# Reshaping a nanobody against an ATP cone protein

The target is an ATP cone domain-containing protein from Clostridium thermarum.

Target sequence: MKVIKKDRSIQDFDLRKTVLSIERASDDSNESINESDAENIANSITRELNKLGINMIESYKIKDIIIKVLQELGFNGLANIYARGSKQ

Starting nanobody, numbered sequentially rather than by an antibody scheme: QVQLVESGGGLVQPGGSLRLSCAASGFTLGRYNGYWVRQAPGKGPEWLSHMDVISGETKYTDSVKGRFTISRDNAKNTLYLQMNSLKPDDTAVYYCVAADDDGFYIDYWGQGTQVTVSS

Backbone model:
């Protein structure tokens, strides 16, 4: 799967980058997650992306999938952080 | 607490060079994708250069490729843009961005520094 970044560049999907994004949000929240939780969340996100059956996605659309997965796995604090976005 | 501060802008003649600096405080710059973005009067933002958070790989838009170089000094928590062979069309406000375009959590933006290329 390819990802279209903010500058319109195209990169391969990289699970390590998904984990980094989750860790950035976790650092700003009251909800601490360990590395194993972050990897489980990232793996669930990968499964959701694969269900779409597409070869390319814009990075900002991945956010909605992250919110869905976090809610489903019970990480509601992190989901709320992502739902508020950069306005905060 | 959290901020990015650009410096090194100014007035320069065509063909000249400038080095922009972007110092981060309150967070670790190297944990984010690094970008330089410029905005000329009356135009939309132009994303010029990108440094990948994991690999450090750099990419450039065609208008600056070969003339501009993005770099980072993790010890100083600072991102740089070396600008060579400057042209009047490079006149703009230049912004440093530390971006989460991997999960689209939060981006940090500087306040901008003016670069003016004129005879």
């Amino acid at each position: 799967m390819k990802v279209i970044k903010k500058d319109r560049s195209i990169q391969d999907f990289d699970l390590r980058k998904t984990v980094l994004s989750i860790e950035r949000a976790s650092d700003d929240s009251n909800e601490s997650i360990n590395e194993s939780d972050a990897e489980n969340i990232a793996n669930s996100i990968t499964r959701e992306l694969n269900k779409l059956g597409i070869n390319m996605i814009e990075s900002y659309k991945i956010k909605d999938i992250i919110i869905k997965v976090l809610q489903e796995l019970g990480f509601n604090g992190l989901a709320n952080i992502y739902a508020r976005g950069s306005k905060q | 607490q959290v901020q990015l501060v650009e410096s090194g802008g100014g007035l320069v003649q065509p063909g000249g060079s400038l080095r922009l600096s972007c110092a981060a405080s309150g967070f670790t710059l190297g944990r984010y994708n690094g970008y330089w973005v410029r905005q000329a009067p009356g135009k939309g933002p132009e994303w010029l250069s990108h440094m990948d958070v994991i690999s450090g790989e750099t990419k450039y838009t065609d208008s600056v490729k070969g003339r501009f170089t993005i770099s980072r000094d993790n010890a100083k928590n600072t991102l740089y843009l070396q600008m060579n062979s400057l042209k009047p069309d490079d006149t703009a406000v230049y912004y440093c961005v530390a971006a989460d375009d991997d999960g689209f959590y939060i981006d940090y933006w500087g306040q901008g520094t003016q670069v003016t290329v004129s005879s």

All structures and effects on binding here are a prediction model's presumably reasonable guesses, not measurements.

## 1. Asp100Asn + Asp101Ser

Both changes remove a negative charge from the nanobody's CDR3. Asp100 hydrogen-bonds to the target's Ser21 and forms a salt bridge with its Arg24, while Asp101 rests against the target's Lys5 and Lys6.

The modelled interface deteriorates sharply, and the starting sequence remains the working design. The mutant cannot be placed reliably on the target. A surface this basic probably needs at least one of the two carboxylates.

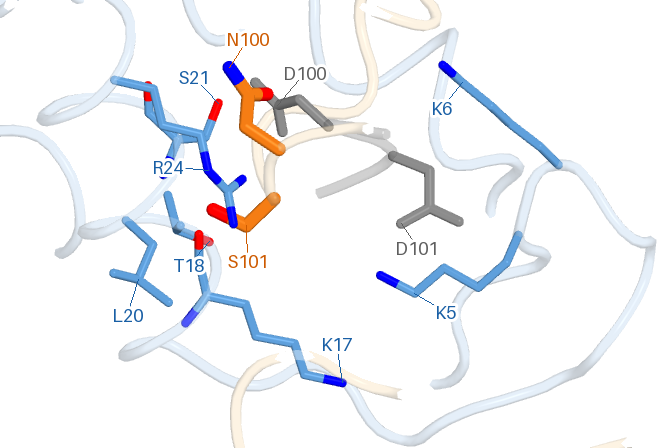
Asp100Asn + Asp101Ser laid onto the earlier pose, with old side chains gray, new ones orange, and target residues including Lys5, Ser21 and Arg24 blue. Here and below, any dashes link polar atoms that lie close in one sampled model; the discussion ignores those that don't recur across predictions.

## 2. Asp101Ala + Gly103Arg

These CDR3 residues both hydrogen-bond through their backbones, Asp101 to the target's Lys5 and Ser59, and Gly103 to its Ser21.

The calculation strongly disfavors the pair and finds no dependable binding mode. An arginine may not fit where glycine brings the loop so close, and both changes make the loop less negative beside the target's lysines.

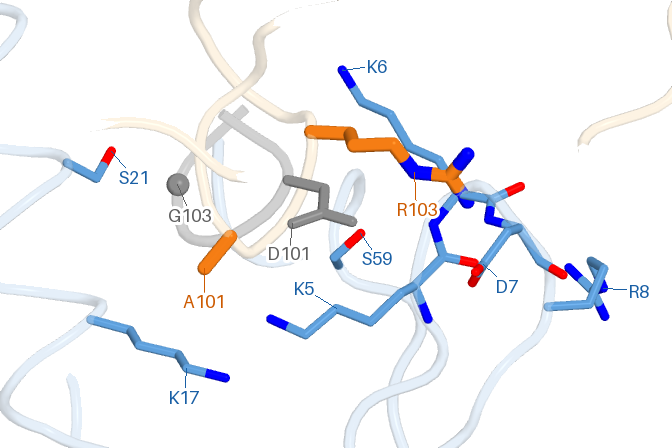
Asp101Ala + Gly103Arg superimposed on the earlier pose, near the target's Lys5, Lys6, Ser21 and Ser59.

## 3. Ile54Leu + Phe104Leu

Ile54, in CDR2, leans on the target's Arg16, Lys17 and Leu20. Phe104, in CDR3, lies against its Lys6, Tyr60 and Lys63.

This mutant is expected to be a weaker binder. Its placement is too uncertain for contacts to be read. Both positions stay hydrophobic, so altered shape is a plausible cause, though either could be responsible.

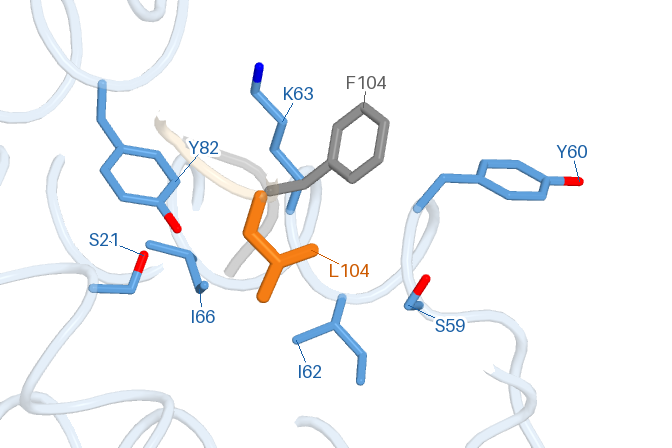
Phe104Leu among target residues including Tyr60, Lys63 and Tyr82.

## 4. Tyr32His + Phe104Tyr

Tyr32 in CDR1, which touches the target's Arg24, takes a smaller ring. Phe104 gains a hydroxyl beside the target's Lys6, Tyr60 and Lys63.

Predicted affinity falls, and no convincing pose emerges. Histidine may cover the arginine less well, or the added hydroxyl may be awkward to accommodate. Keeping both positions aromatic is apparently not enough.

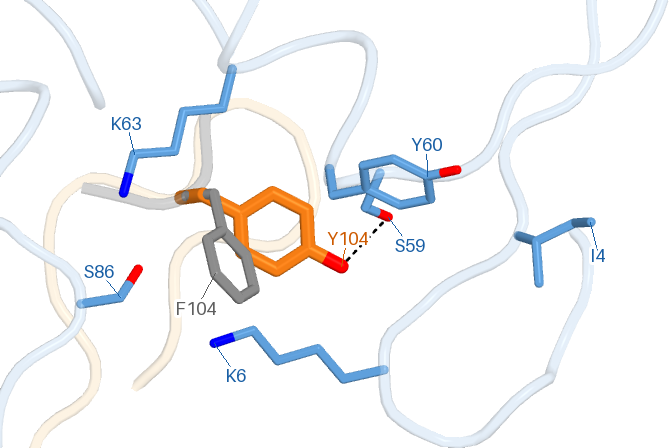
Phe104Tyr with the target's Lys6, Ser59, Tyr60 and Lys63.

## 5. Asp100Tyr + Ile106Asn

Asp100, the partner of the target's Ser21 and Arg24, becomes a large neutral ring. Ile106, further along CDR3, only grazes the target's Asp28, Gly85 and Ser86.

Together the changes are predicted to be very harmful, leaving the complex poorly defined. Losing the salt bridge is the obvious suspect, although Ile106 might also help support the loop.

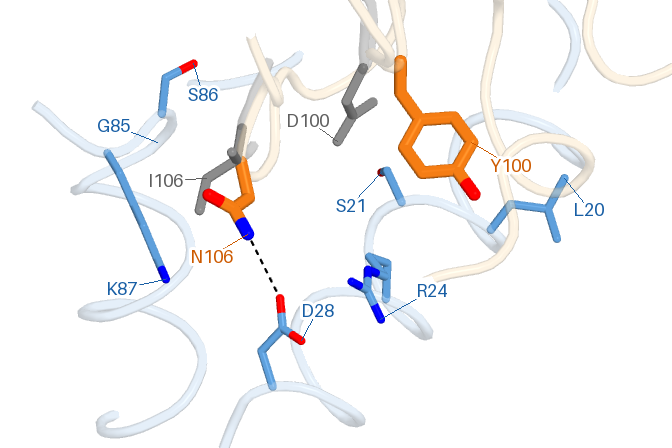
Asp100Tyr + Ile106Asn beside the target's Ser21, Arg24, Asp28 and Ser86.

## 6. Arg31Lys + Asp52Glu

Both changes preserve charge. Arg31 in CDR1 pairs with the target's Asp27 and bonds through its own backbone to the target's Arg24. Asp52 in CDR2 pairs with the target's Lys17.

Predicted affinity drops steeply, and there is no trustworthy pose to inspect. Salt bridges depend on reach and direction as well as charge, so a longer acid or a different basic group may spoil the fit.

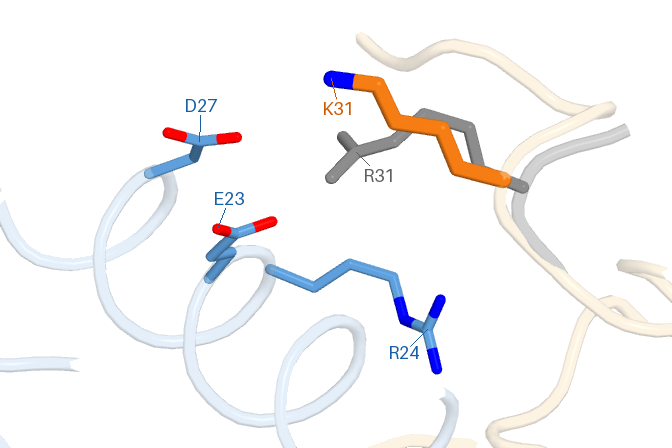
Arg31Lys with the target's Glu23, Arg24 and Asp27.

## 7. Asp101Arg + Ile106Thr

The charge of Asp101 is reversed next to the target's Lys5 and Lys6. Ile106, at the fringe near the target's Gly85 and Ser86, becomes smaller and more polar.

The mutant is heavily disfavored by the calculation, which cannot settle on a placement. Repulsion between the new arginine and the lysines is the simplest reading, with the threonine's share unknown.

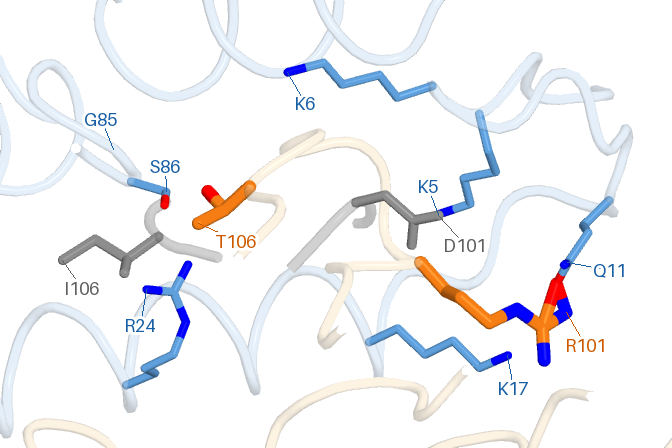
Asp101Arg + Ile106Thr near the target's Lys5, Lys6, Lys17 and Ser86.

## 8. Asp102Gln + Phe104Glu

In the middle of CDR3, Asp102 forms salt bridges with the target's Lys5 and Arg24 and touches its Lys17. Phe104 sits against the target's Lys6, Tyr60 and Lys63. In effect, a negative charge moves along the loop.

The modelled interface improves, and this mutant becomes the working design. Gln102 nestles against the target's Val3, Phe13, Asp14 and Lys17. It hydrogen-bonds to the target's Gln11 and the main chain of Asp12 and Asp14, while its own backbone bonds to Thr18. Glu104 stays against the target's Tyr60 and Lys63, bonding to Ser59, to the Tyr60 main chain and, through its backbone, to Tyr82.

Elsewhere in the nanobody, Asp101 gains a salt bridge to the target's Lys5 and Asp52 a hydrogen bond to its Gln11, while Arg31 loses its salt bridge and Val53 its packing. An amide both donates and accepts hydrogen bonds, which may suit the site around position 102, and glutamate may suit the polar surroundings of 104. Neither change can take the credit alone.

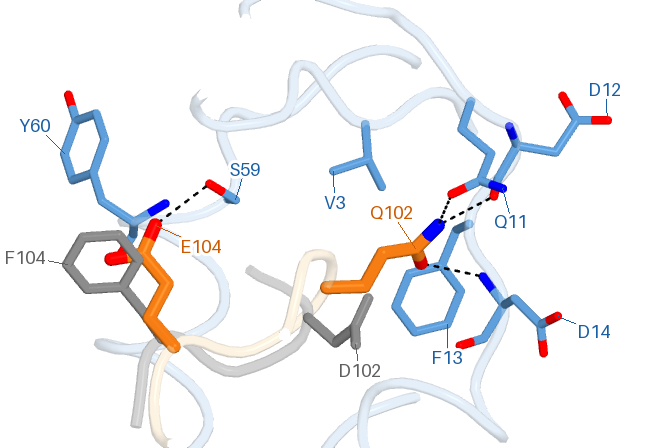
Asp102Gln + Phe104Glu with target residues including Val3, Gln11, Phe13, Ser59 and Tyr60.

## 9. Asp100Tyr + Tyr108Asn

In the new working design, Asp100 touches and hydrogen-bonds to the target's Ser21. Tyr108, at the end of CDR3, rests on the target's Gln88.

This is expected to be a much weaker binder, and its pose is unresolved. Tyrosine at 100 has now fared badly with different partners, suggesting that the site prefers a small acid, though the lost ring at 108 may also matter.

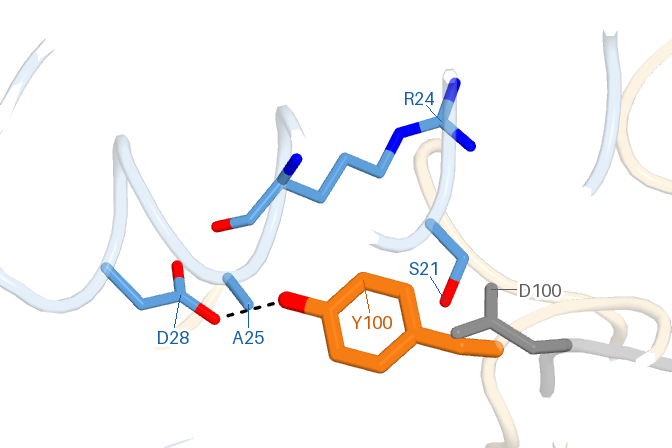
Asp100Tyr beside the target's Ser21, Arg24, Ala25 and Asp28.

## 10. Ile54Leu + Asp107Gln

Ile54 now touches the target's Arg16 and Lys17. Asp107 in CDR3 makes a salt bridge with the target's Lys6 and bonds through its backbone to the target's Ser86.

Predicted affinity rises, so both changes join the working design. Leu54 keeps only the Lys17 contact, and Gln107 keeps the backbone bond without the salt bridge. The nanobody's His50 picks up the target's Lys5 and Asp7, and its Lys59 meets the target's Ser9. Glu104 leaves the target's Ser59 and now pairs with its Lys6.

The changed residues only lose contacts, so their own interactions do not explain the gain. A small resettling that brings more of CDR2 against the target might.

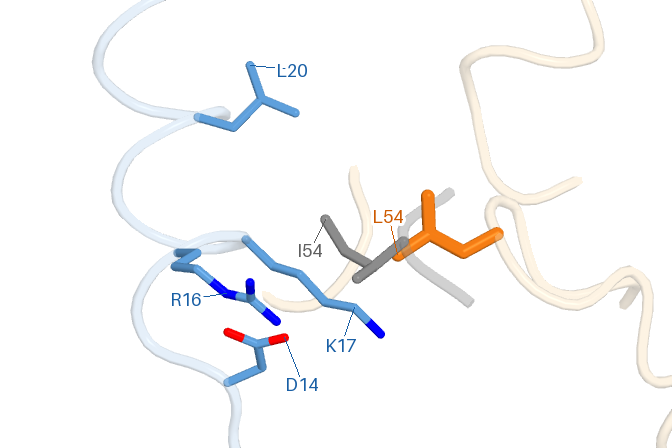
Ile54Leu with the target's Asp14, Arg16, Lys17 and Leu20.

## 11. Tyr32Asn + Tyr105Gln

Two rings become amides. Tyr32 lies on the target's Arg24. Tyr105 in CDR3 is surrounded by the target's Arg24, Ala25, Asp28, Ile81, Tyr82, Gly85 and Ser86, with a side-chain hydrogen bond to Asp28 and backbone bonds to Ser21 and Ser86.

The modelled interface deteriorates badly, with no reliable arrangement of the chains. Glutamine probably cannot fill the space Tyr105 occupies, and Arg24 loses its aromatic neighbors from both loops.

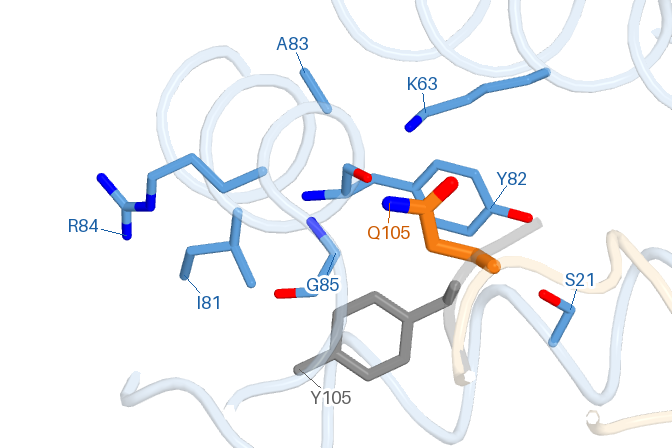
Tyr105Gln overlaid on the earlier pose, near the target's Ser21, Ile81, Tyr82 and Gly85.

## 12. Asp101Asn + Tyr105His

Asp101, by now paired with the target's Lys5 and Lys17, loses its charge. Tyr105, which spans from the target's Asp28 to its Tyr82, takes a smaller ring.

The calculation disfavors this mutant, and the pose shifts. Asn101 trades salt bridges for hydrogen bonds, including to the target's Ser21 and Arg24. His105 lies against the target's Lys63, Tyr82, Ala83 and Ser86, no longer reaching Ala25 or Asp28. The new contacts seem not to repay the lost charge pairing and the tyrosine's hold on both helices.

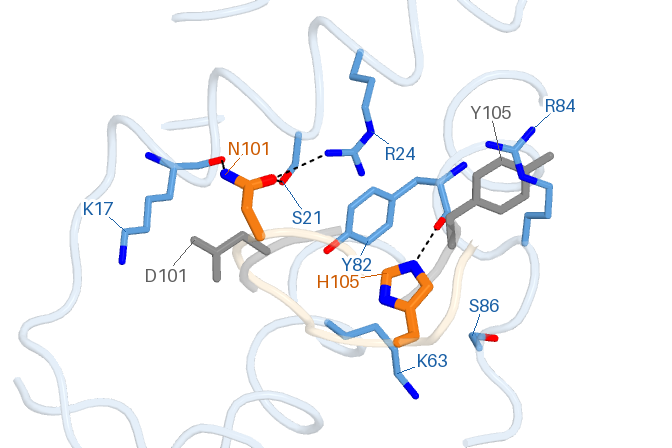
Asp101Asn + Tyr105His, with the old binder laid onto the new pose, near the target's Lys17, Ser21, Arg24 and Tyr82.

## 13. Leu54Met + Tyr108Trp

Leu54 touches the target's Lys17, and Tyr108 its terminal Gln88. One becomes more flexible and the other bulkier.

The pair is predicted to be very harmful, and the nanobody's position becomes uncertain. The modest contacts at stake do not account for so large an effect, though tryptophan could conceivably disturb the base of CDR3.

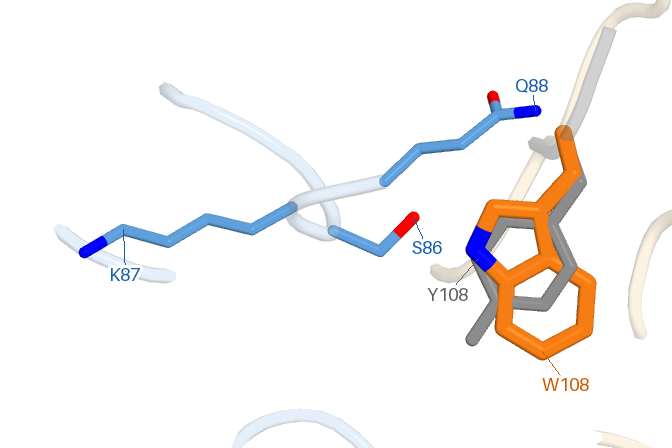
Tyr108Trp placed on the earlier pose, beside the target's Ser86, Lys87 and Gln88.

## 14. Arg31Gln + Tyr32Trp

Both CDR1 residues meet the target's Arg24, Arg31 through a backbone hydrogen bond and Tyr32 through packing.

Predicted affinity falls a long way, yet both contacts survive. The differences appear in CDR3, where Gln102 gives up its bonds to the target's Gln11 and Asp12 for contacts with Thr18 and Ile62, and Glu104 leaves the target's Lys63. The larger ring may nudge CDR3, but the contacts explain the size of the loss poorly.

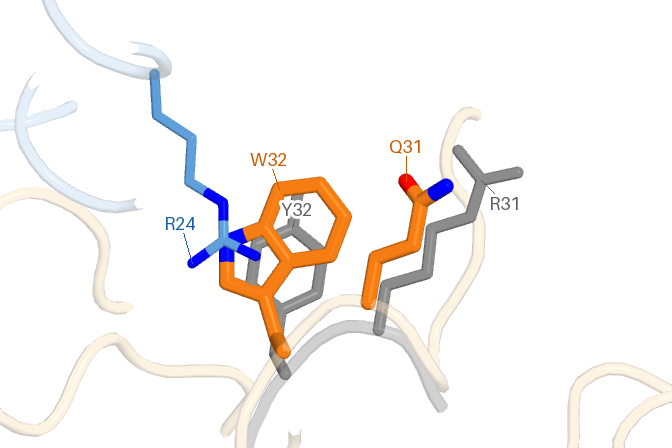
Arg31Gln + Tyr32Trp with the target's Arg24.

## 15. Arg31Gln + Tyr32Arg

Here the positive charge moves from position 31, whose backbone bonds to the target's Arg24, to position 32, whose ring lies against that arginine.

A far weaker binder is expected. Gln31 keeps the backbone bond, but Arg32 puts like charges side by side, and repulsion is the likely cost. The nanobody's Tyr105 and Trp109 also lose backbone bonds to the target's Ser86 and Gln88, respectively.

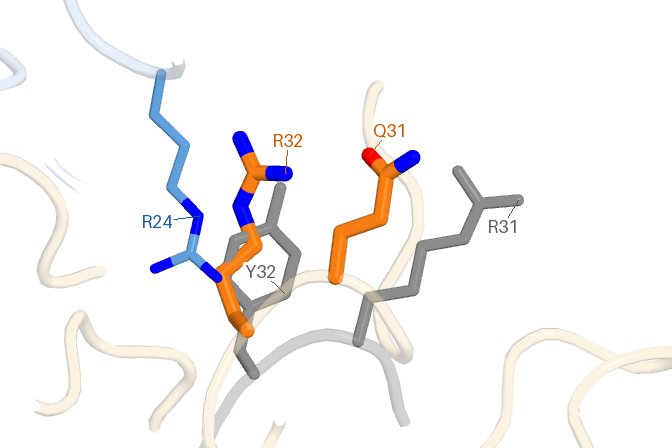
Arg31Gln + Tyr32Arg next to the target's Arg24.

## 16. Asp101Val + Glu104Pro

Asp101 pairs with the target's Lys5 and Lys17. Glu104 pairs with its Lys6, touches Tyr60 and Lys63, and makes a backbone bond to Tyr82.

The calculation strongly disfavors the changes and yields no credible pose. Removing both acids presumably leaves the lysines poorly compensated. Proline also lacks a backbone NH and may distort the loop.

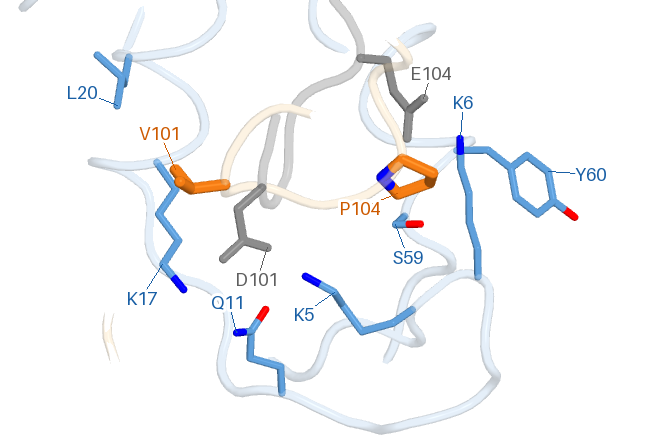
Asp101Val + Glu104Pro laid onto the earlier pose, near the target's Lys5, Lys6, Lys17 and Tyr60.

## 17. Arg31Lys + Tyr32Asp

An acid replaces the Tyr32 ring lying on the target's Arg24, and lysine replaces Arg31, whose backbone bonds to the same residue.

The modelled interface deteriorates. Asp32 does form a salt bridge with Arg24, but the nanobody's Asp100 loses its own, and Lys31 touches the arginine without the backbone bond. The new acid may simply compete for a partner that was already satisfied, at the price of the ring's packing.

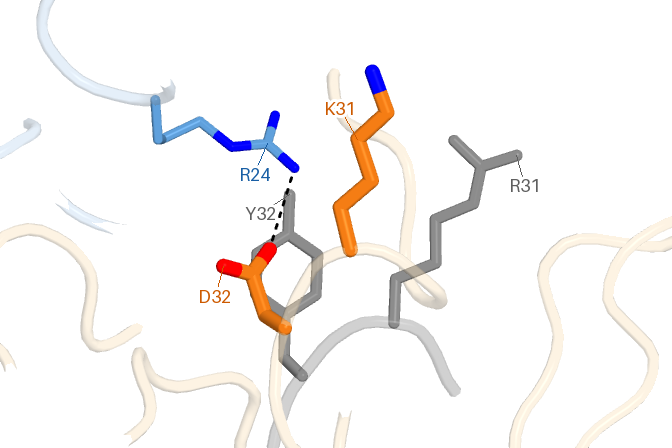
Arg31Lys + Tyr32Asp beside the target's Arg24.

## 18. Gln102Asp + Gln107Asp

Both positions return to their starting residues. Gln102 hydrogen-bonds to the target's Gln11 and the main chain of its Asp12 and Asp14, while the Gln107 backbone bonds to the target's Ser86.

Predicted affinity falls sharply. Asp102 regains a salt bridge with the target's Lys5 but loses Val3, Gln11 and Asp12. Asp107 keeps the backbone bond without recovering the target's Lys6. This points to the longer, neutral amide at 102 as valuable, although the paired reversal does not isolate it.

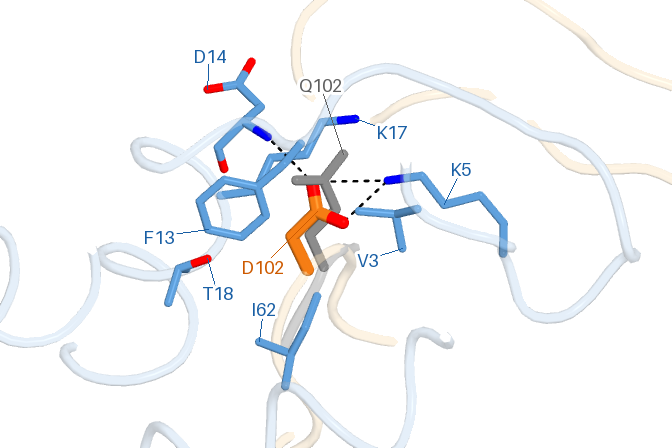
Gln102Asp among target residues including Val3, Lys5, Phe13, Asp14 and Lys17.

## 19. Asp52Pro + Tyr105Val

Asp52 bonds to the target's Gln11 and pairs with its Lys17. Tyr105 fills the space between the target's Ala25, Asp28, Ile81 and Tyr82.

The combination is predicted to be severely harmful, and no well-defined complex results. Valine lacks the ring's reach and hydroxyl, while proline removes a charge and may bend CDR2. Either could be enough.

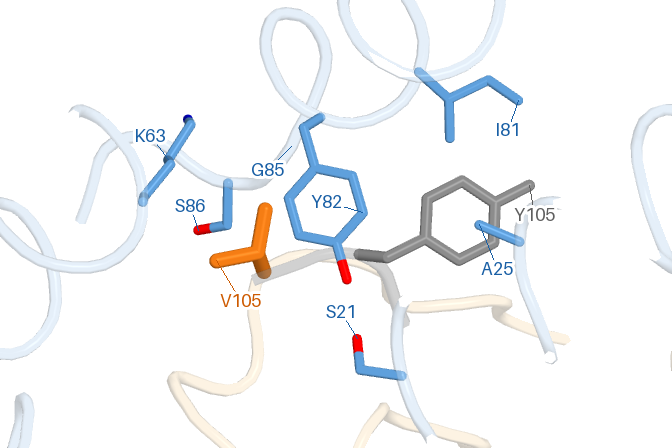
Tyr105Val with the target's Ser21, Ala25, Ile81 and Tyr82.

## The final design and what the target wants

The best design is mutant 10, carrying Ile54Leu + Asp102Gln + Phe104Glu + Asp107Gln. It is expected to be a much stronger binder than the start, though its interface is predicted with only moderate confidence.

Final sequence: QVQLVESGGGLVQPGGSLRLSCAASGFTLGRYNGYWVRQAPGKGPEWLSHMDVLSGETKYTDSVKGRFTISRDNAKNTLYLQMNSLKPDDTAVYYCVAADDQGEYIQYWGQGTQVTVSS

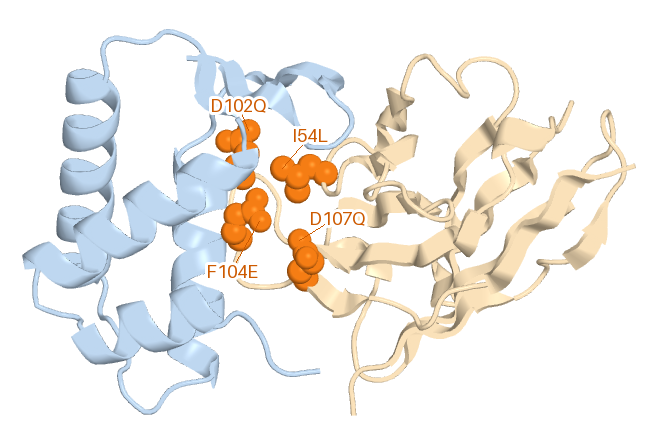
The whole final complex, with the target pale blue, the nanobody pale orange and side chains that differ from the start as orange spheres.

The predictions favor an interface carried by CDR3, with acids placed against the target's basic residues: Asp100 at Arg24, Asp101 at Lys5 and Lys17, and Glu104 at Lys6, joined by CDR2's Asp52 at Lys17. More negative charge is not automatically better. Glutamines at the nanobody's 102 and 107 are together preferred to aspartates, with Gln102 reaching the target's main chain.

They also favor keeping the nanobody's Tyr105 between the target's helices, Tyr32 against the target's Arg24, a compact Gly103, and an aliphatic residue such as leucine at 54. Since every mutant carries paired changes, these preferences for single positions remain inferences.

The changes to avoid, by the same predictions, are removing the acids at 100 and 101, putting positive charge beside the target's lysines or Arg24, shrinking Tyr105, and introducing proline at 52 or 104. Even conservative swaps in CDR1 and CDR2 deserve caution, because this surface seems to ask for the right reach and shape as much as for complementary charge.